# Reading an antibody interface on an XRE-family helix-turn-helix domain

Our target is the helix-turn-helix domain of an XRE-family DNA-binding transcriptional regulator from Sphingobacterium: MAQSQYRDQEYLVKLGNHIKAIREKKGLSQEDLAELCDVDTRQIGRIERAETNSTISILKKIADKLNINISQLLDF

Our starting binder is an antibody Fv: VH: QVQLVQSGAEVKKPGASVKVSCKASGYDFTDKIIHWVRQAPGQGLEWMGYIAIEFNLTKYNEKFKGKATMTSDTSASTAYMELSSLRSDDTAVYYCARFPGEGISDEDYWGQGTTVTVSS VL: DIVMTQSPSTLSASVGDRVTITCKASQSIGRSLAWYQQKPGKAPKLLISDASTLESGVPSRFSGSGSGTEFTLTISSLQPDDFATYFCQQYYKTPRTFGQGTKLEIK

A model of the two together, with the target as the first chain:
Amino acid sequence: MAQSQYRDQEYLVKLGNHIKAIREKKGLSQEDLAELCDVDTRQIGRIERAETNSTISILKKIADKLNINISQLLDF
Amino acid sequence: QVQLVQSGAEVKKPGASVKVSCKASGYDFTDKIIHWVRQAPGQGLEWMGYIAIEFNLTKYNEKFKGKATMTSDTSASTAYMELSSLRSDDTAVYYCARFPGEGISDEDYWGQGTTVTVSS
Amino acid sequence: DIVMTQSPSTLSASVGDRVTITCKASQSIGRSLAWYQQKPGKAPKLLISDASTLESGVPSRFSGSGSGTEFTLTISSLQPDDFATYFCQQYYKTPRTFGQGTKLEIK
Repeated sequence: MAQSQYRDQEYLVKLGNHIKAIREKKGLSQEDLAELCDVDTRQIGRIERAETNSTISILKKIADKLNINISQLLDF
Repeated sequence: QVQLVQSGAEVKKPGASVKVSCKASGYDFTDKIIHWVRQAPGQGLEWMGYIAIEFNLTKYNEKFKGKATMTSDTSASTAYMELSSLRSDDTAVYYCARFPGEGISDEDYWGQGTTVTVSS
Repeated sequence: DIVMTQSPSTLSASVGDRVTITCKASQSIGRSLAWYQQKPGKAPKLLISDASTLESGVPSRFSGSGSGTEFTLTISSLQPDDFATYFCQQYYKTPRTFGQGTKLEIK
């Protein structure tokens, strides 16, 4: 039996879409947000497309750099 | 009602500089990104870059690094683009714009354009 | 940079005609494509975003389609007000780039 990490894919999709919506409302490209967060643009893309099981630490950084509370990032 | 009003036409000699202004009204100036686009006579559109005032972030098309400097004055709700070391091929109409997806409104907004003519 | 190539560069048509303008991207841009209309002496005006989403106030005779690398703008029945230059723009990747434009002229 293969061991797998817990992953709520439906939740990750909602999260990714919400992050994208907030980013786009602020007029930022994925590259812009990546620059603000000091991460690779591909990492922002993977988060928004729900291709990673994102850590709370990266979500906190994203919220901080978007000038919002992390509770707003998770309010979907 | 959102408006972007640009400074008037400029005629400059080669080697001079010019500073084009773009005054915003009808919204909170710091909430939106201001893009700059140029159009040479009879030519297409070229994206030059933007200034994201809320985030203190400026991004340039590599083609215009060293040529264009984008700044803002939040107390005047005005964005600026300065072009240095002007050459005849800098002759163009320069637009400031807000693109869709930058805030609550889905509409684009453009300044009326500023014609910069560089000739001796 | 992502190169956007429009065809045709010039299109002659009559009122009532159906016209199609094509835009090809040098790499996949998903659906991050906008269409603009520009009349002489005026700033561009957004018609379509996200490849196919018609902007508010734009007549329903305009439509867009495509994804990836090939996109089309269609005007189903030309009106006198539609004679203008049309540009596609990709906003998938910085720098944003425009197609070279398609001038739609009265025949």

The site runs from Glu24, Lys25 and Lys26 on one target helix, through a loop of Gly27, Leu28 and Ser29, into a helix carrying Glu31, Asp32, Glu35 and Leu36. Nearby lie the helical Lys65 and Leu66 and the loop residue Asn67. Target residues carry no prefix, while antibody residues take H: or L: for the heavy or light chain, each numbered sequentially.

At the start, CDR-H2 makes most of the contacts, with help from CDR-H1 and CDR-H3. We compare each step with the baseline, the best design so far. Every structure here is predicted, and every effect comes from a model's scoring of the interface rather than from measurement.

## Step 1

We begin in CDR-H2 with H:Tyr50→Met, H:Glu54→Asp and H:Leu57→Phe. The tyrosine hydrogen-bonds to Asp32, the glutamate forms a salt bridge with Lys26, and the leucine rests against Asp32 and Glu35.

The variant ranks lower and is set aside. The model cannot place it reliably. Losing the hydroxyl and shortening the acid may both cost polar contacts, but we cannot separate the three mutations.

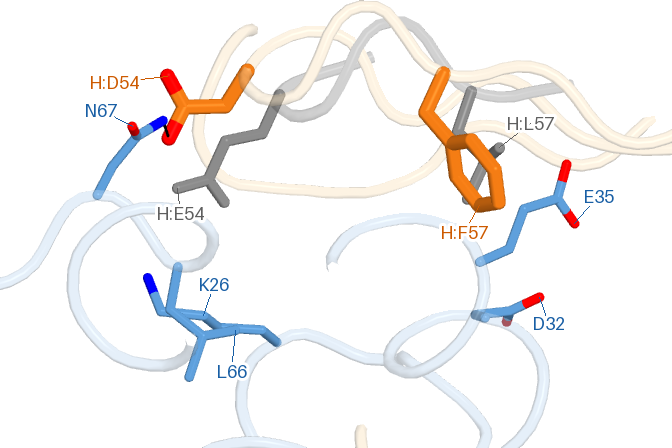
H:Leu57→Phe and H:Glu54→Asp near Lys26, Asp32 and Glu35, with old side chains gray, new ones orange and target residues blue. Dashes in these pictures mark polar contacts in a single prediction; some don't hold up in repeat predictions, and the text doesn't count them.

## Step 2

Next comes H:Lys59→His, at a CDR-H2 lysine that forms salt bridges with Asp32 and Glu35.

By the model, this design is less likely to bind, and its pose is uncertain. Histidine is shorter and mostly neutral, so it probably cannot replace those bridges here. We keep the starting design.

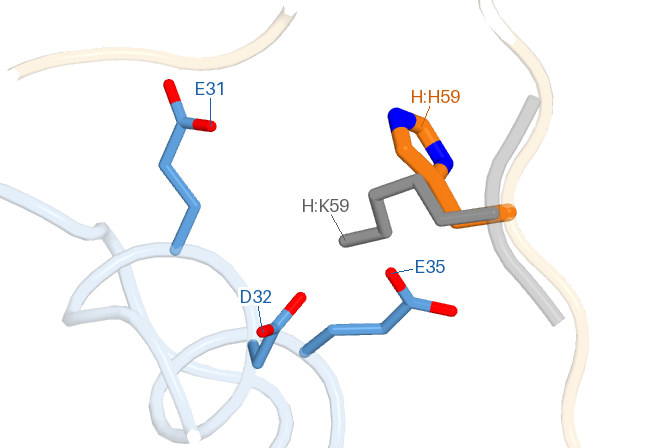
H:Lys59→His, overlaid on the earlier pose, beside Glu31, Asp32 and Glu35.

## Step 3

Now consider H:Tyr50→Lys, replacing the tyrosine that hydrogen-bonds to Asp32.

The result is superior by the score and becomes the baseline. The lysine makes a salt bridge with that same aspartate. In this setting, a positive charge plausibly suits the acidic face of the helix.

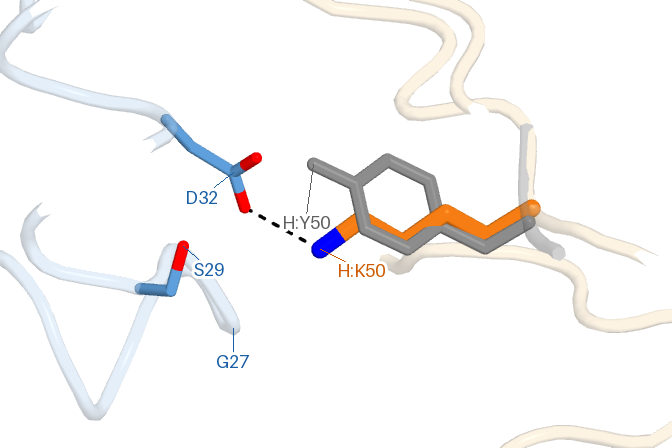
H:Tyr50→Lys with Gly27, Ser29 and Asp32.

## Step 4

This step combines H:Glu54→His, H:Phe55→Trp and H:Glu102→Thr. In the baseline, H:Glu54 pairs with Lys26 and hydrogen-bonds to Asn67, while H:Phe55 nestles among Lys26, Leu28, Leu36 and Leu66. H:Glu102, in CDR-H3, lies against the like-charged Glu24.

The combination ranks far lower, with no dependable pose. A lost salt bridge or an oversized ring could be responsible, though neither is tested alone.

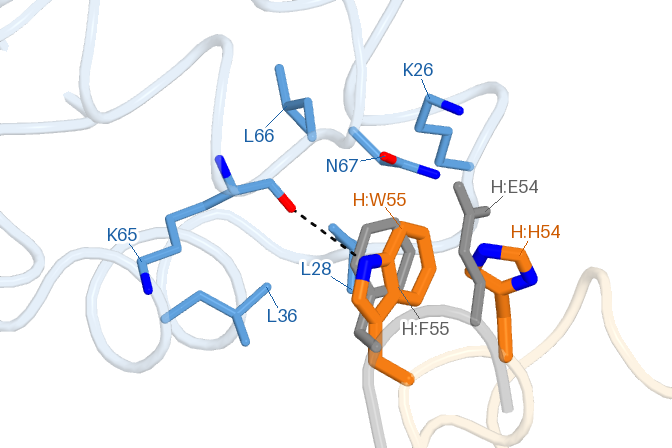
H:Phe55→Trp and H:Glu54→His among Lys26, Leu28, Leu36, Leu66 and Asn67.

## Step 5

Here we have H:Lys32→Tyr and H:Ile33→Ala in CDR-H1, together with H:Lys50→Tyr. H:Lys32 grazes Lys25, H:Ile33 covers Gly27, and H:Lys50 bridges to Asp32.

The model finds this variant much less likely to bind and gives it no trustworthy placement. It undoes the gain of step 3, and alanine may also leave a gap over the target loop.

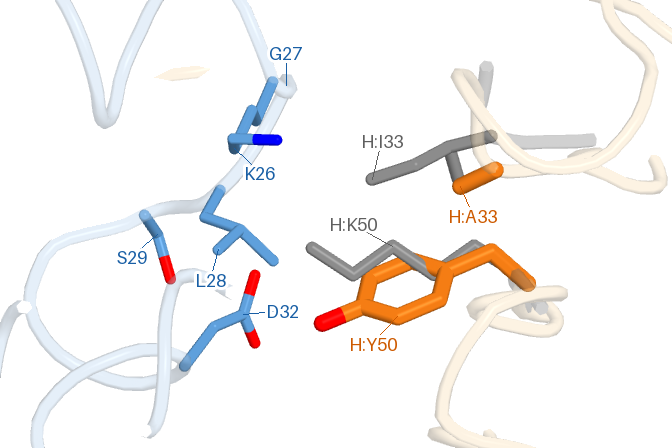
H:Lys50→Tyr and H:Ile33→Ala, superimposed on the earlier pose, near Gly27 and Asp32.

## Step 6

What about H:Glu102→Leu? The glutamate touches Glu24, putting two negative charges close together.

The ranking is essentially unchanged, so the baseline stays. Leucine contacts Glu24 and Ser29, and its backbone hydrogen-bonds to the backbone of Glu24. These contacts look attractive yet bring no gain, which suggests that the repulsion costs little.

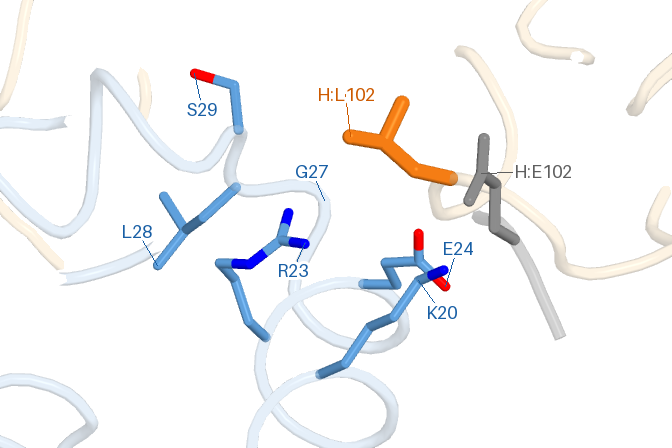
H:Glu102→Leu beside Glu24, Gly27 and Ser29.

## Step 7

We turn to H:Ile33→Asn, where the isoleucine sits against Gly27.

This design ranks higher, and we carry it forward. Asparagine hydrogen-bonds to the backbone of Gly27, which is accessible because glycine has no side chain. That bond may contribute, but the gain could equally come from removing a beta-branched residue that fits awkwardly.

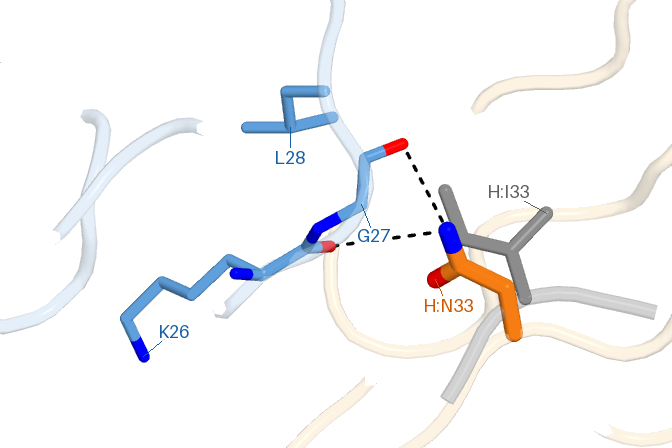
H:Ile33→Asn facing Lys26, Gly27 and Leu28.

## Step 8

Now take H:Asn33→His, H:Ala52→Phe and H:Glu102→Leu together. The asparagine bonds to the Gly27 backbone, the CDR-H2 alanine just brushes Leu28, and the glutamate now rests on Gly27.

By the score, the variant is far inferior, and no clear pose emerges. Since H:Leu102 is tolerated in step 6, suspicion falls on the two new rings, which may crowd the target loop.

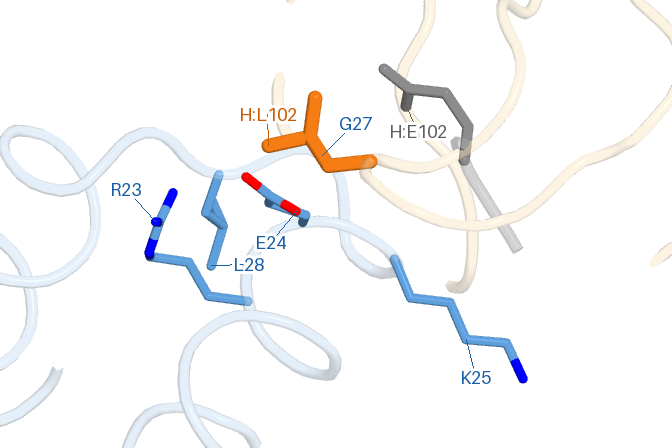
H:Glu102→Leu, overlaid on the earlier pose, near Glu24, Lys25 and Gly27.

## Step 9

H:Lys59→His returns, this time alongside H:Asn33 and H:Lys50. The outgoing lysine lies against Asp32 and pairs with both Asp32 and Glu35.

The design ranks below the baseline. Histidine hydrogen-bonds to Asp32 but no longer engages Glu35. Apparently that bond alone does not repay the lost salt bridges.

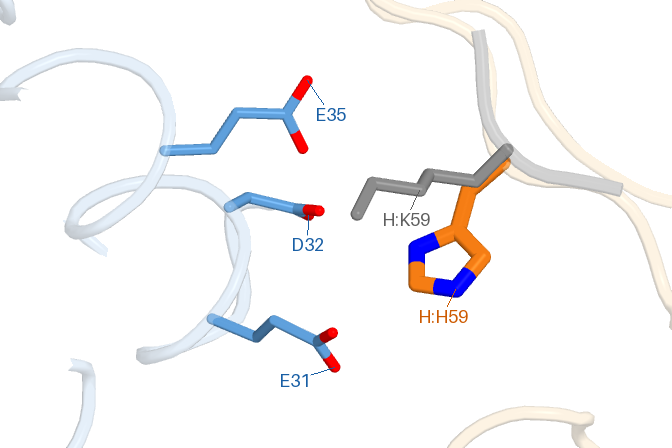
H:Lys59→His opposite Glu31, Asp32 and Glu35.

## Step 10

With H:Asn33→Leu, we exchange the amide that bonds to the Gly27 backbone for a hydrocarbon of similar shape.

By the model, the two are about equally likely to bind, and asparagine stays. Leucine leans on Gly27, while H:Glu102 gains contact with Glu24 and L:Thr94 hydrogen-bonds to Glu31. So the bond to Gly27 looks dispensable. Shape may matter more, since neither residue has isoleucine's beta branch.

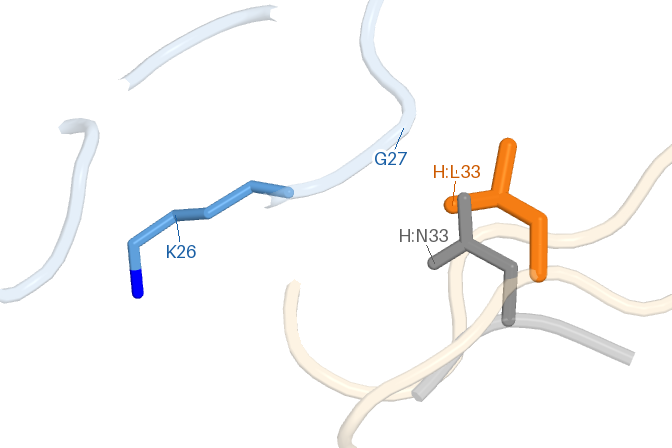
H:Asn33→Leu next to Lys26 and Gly27.

## Step 11

The next mutation is H:Phe55→Ser. The ring contacts Lys26, Leu28, Leu36 and Leu66.

This variant ranks far lower, and the model cannot settle on a pose. Serine is probably too small and polar to cover the leucines and the hydrocarbon stem of Lys26. As a lone mutation, it points to H:Phe55 as an anchor.

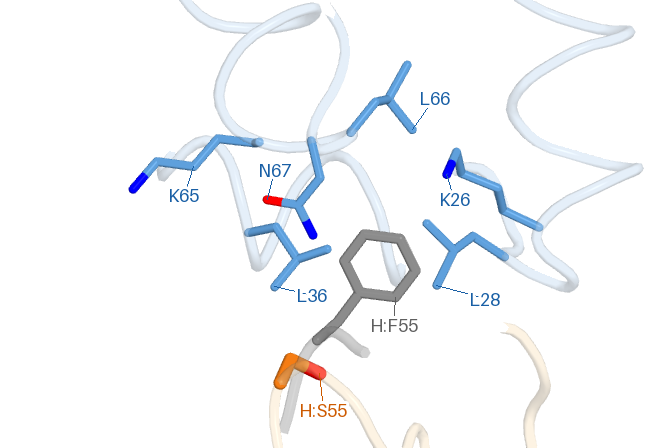
H:Phe55→Ser, placed on the earlier pose, amid Lys26, Leu28, Leu36 and Leu66.

## Step 12

Here H:Lys59→Ser joins H:Gly101→Ile and H:Glu102→Tyr. The lysine bridges Asp32 and Glu35. In CDR-H3, the glycine skims Glu24 and Gly27, and the glutamate touches Gly27.

The set is inferior by the score. Serine hydrogen-bonds to Asp32, isoleucine meets Lys25, and tyrosine finds no stable partner, while H:Leu57 gains contact with Leu36. The new packing may be too little to offset the missing charge pairs.

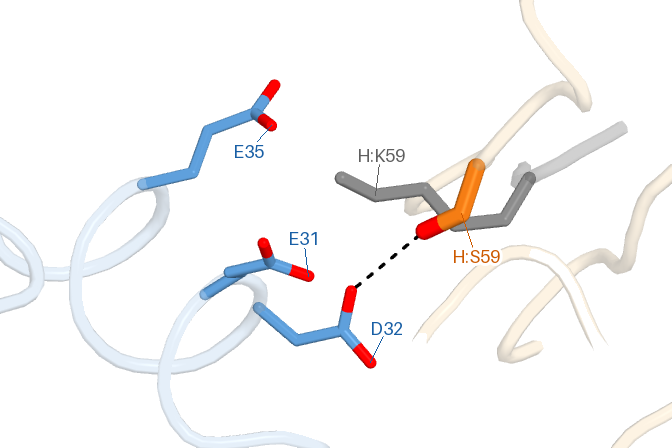
H:Lys59→Ser with Glu31, Asp32 and Glu35.

## Step 13

Consider H:Lys50→Tyr, H:Glu102→Ile and H:Ile104→Gly. The lysine bonds to the Gly27 backbone and pairs with Asp32. The glutamate rests on Gly27, and the CDR-H3 isoleucine only just reaches Lys25.

Binding is less likely, by the model. H:Tyr50 hydrogen-bonds to Asp32 alone, H:Ile102 contacts Glu24, and H:Gly104 makes no lasting contact. H:Leu57 again reaches Leu36. The reduced bonding at H:50 may matter, but it is entangled with the CDR-H3 changes.

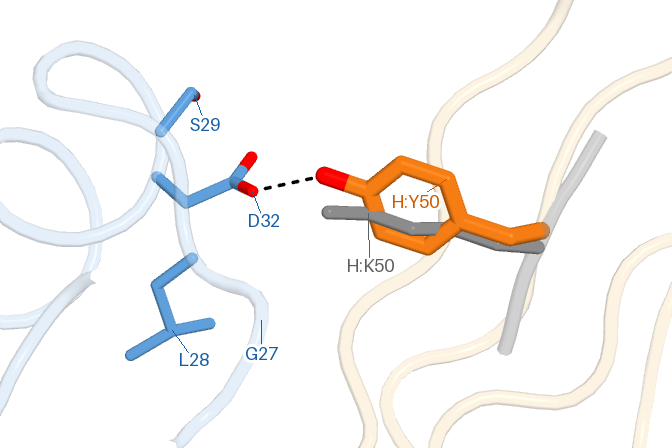
H:Lys50→Tyr near Gly27, Leu28, Ser29 and Asp32.

## Step 14

This step brings H:Phe55→Tyr, H:Lys59→Arg and H:Gly101→Asp. The phenylalanine occupies the leucine patch, the lysine pairs with Asp32 and Glu35, and the glycine lightly touches Glu24 and Gly27.

The variant ranks lower, despite added contacts. Tyrosine keeps the ring's packing and hydrogen-bonds to Lys26 and the Leu66 backbone. Arginine bridges Glu31, Asp32 and Glu35, aspartate meets Lys25, and H:Leu57 touches Leu36. However, H:Glu54 loses its bond to Asn67, and H:Glu102 comes close to the like-charged Glu24. Those costs may contribute, but the contacts do not clearly explain the result.

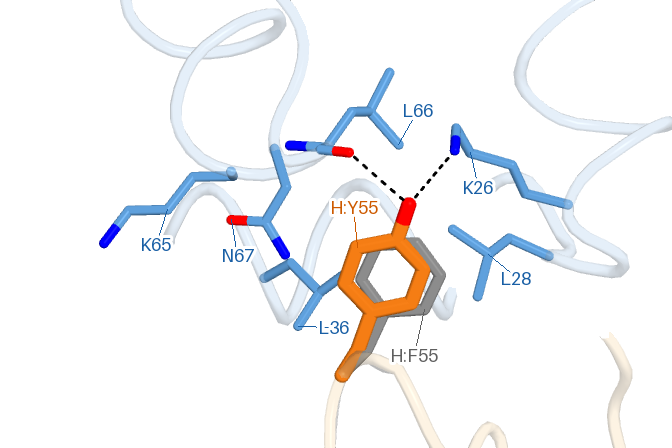
H:Phe55→Tyr surrounded by Lys26, Leu28, Leu36, Leu66 and Asn67.

## Step 15

Now we combine H:Lys50→Tyr, H:Lys59→His and H:Asp106→Gly. Both lysines pair with Asp32, with H:Lys50 also bonding to the Gly27 backbone and H:Lys59 to Glu35. The aspartate, in CDR-H3, has no consistent target contact.

This design is superior by the score, and all three mutations enter the baseline. H:Tyr50 hydrogen-bonds to both Asp32 and the Gly27 backbone. H:His59 lies against Asp32 and hydrogen-bonds to it and to Ser29, while H:Leu57 gains Leu36.

Notice that tyrosine and histidine each rank below lysine in the earlier single comparisons. Perhaps they fit together when H:Asn33 is present, or perhaps the glycine helps indirectly by altering CDR-H3. No variant isolates the cause.

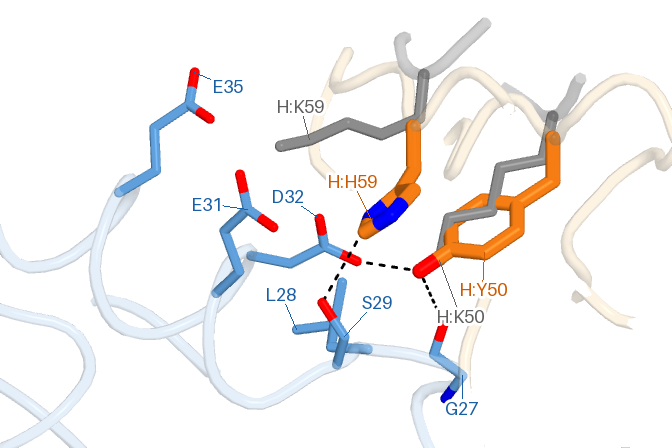
H:Lys59→His and H:Lys50→Tyr beside Gly27, Ser29, Asp32 and Glu35.

## Step 16

H:Glu102→Asp shortens the acidic side chain that rests on Gly27.

The two designs rank about level, and we keep glutamate. Aspartate touches the same glycine, suggesting that reach matters little here.

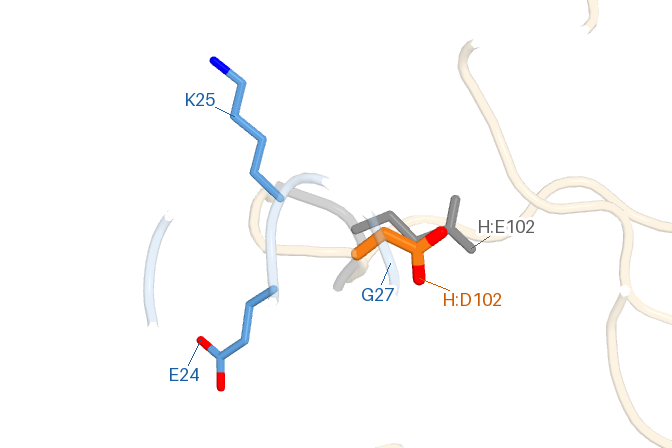
H:Glu102→Asp with Glu24, Lys25 and Gly27.

## Step 17

H:Tyr50→Leu replaces the side chain that hydrogen-bonds to Asp32 and the Gly27 backbone.

By the model, this variant is far less likely to bind, so tyrosine stays. Leucine merely contacts Gly27, and the antibody adopts a different pose. A hydrogen-bond donor here probably helps hold the orientation.

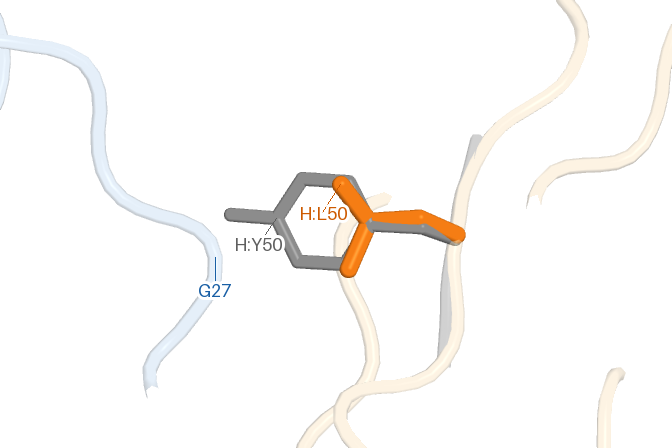
H:Tyr50→Leu near Gly27, with the previous binder overlaid on the new pose.

## What this target wants

The best design overall is the one from step 15: VH: QVQLVQSGAEVKKPGASVKVSCKASGYDFTDKNIHWVRQAPGQGLEWMGYIAIEFNLTHYNEKFKGKATMTSDTSASTAYMELSSLRSDDTAVYYCARFPGEGISGEDYWGQGTTVTVSS VL: DIVMTQSPSTLSASVGDRVTITCKASQSIGRSLAWYQQKPGKAPKLLISDASTLESGVPSRFSGSGSGTEFTLTISSLQPDDFATYFCQQYYKTPRTFGQGTKLEIK

It differs from the start by H:Ile33→Asn, H:Lys59→His and H:Asp106→Gly. It ranks far higher than the start, although its predicted interface is only moderately confident.

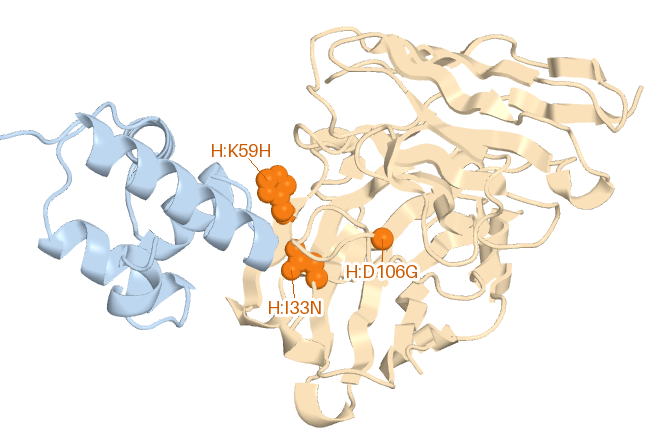
The final complex, with the target pale blue, the binder pale orange and side chains that differ from the start as orange spheres.

The predictions favor an interface carried by CDR-H2. H:Phe55 covers Lys26, Leu28, Leu36 and Leu66, flanked by H:Leu57 against Asp32 and Leu36 and by the acidic H:Glu54 reaching Lys26 and Asn67.

Around Asp32, they favor hydrogen-bond donors at H:50 and H:59, judged together with their surroundings. Two lysines serve, but the highest-ranked design uses tyrosine and histidine, with H:Asn33 and H:Gly106 also present. Over Gly27, asparagine or leucine at H:33 is preferred to isoleucine, while H:102 tolerates an acid or leucine.

The predictions argue against a small polar residue at H:55 or a purely hydrophobic one at H:50. More tentatively, since the evidence comes from combined mutations, they also discourage replacing H:Glu54 or adding bulky rings at H:33 and H:52.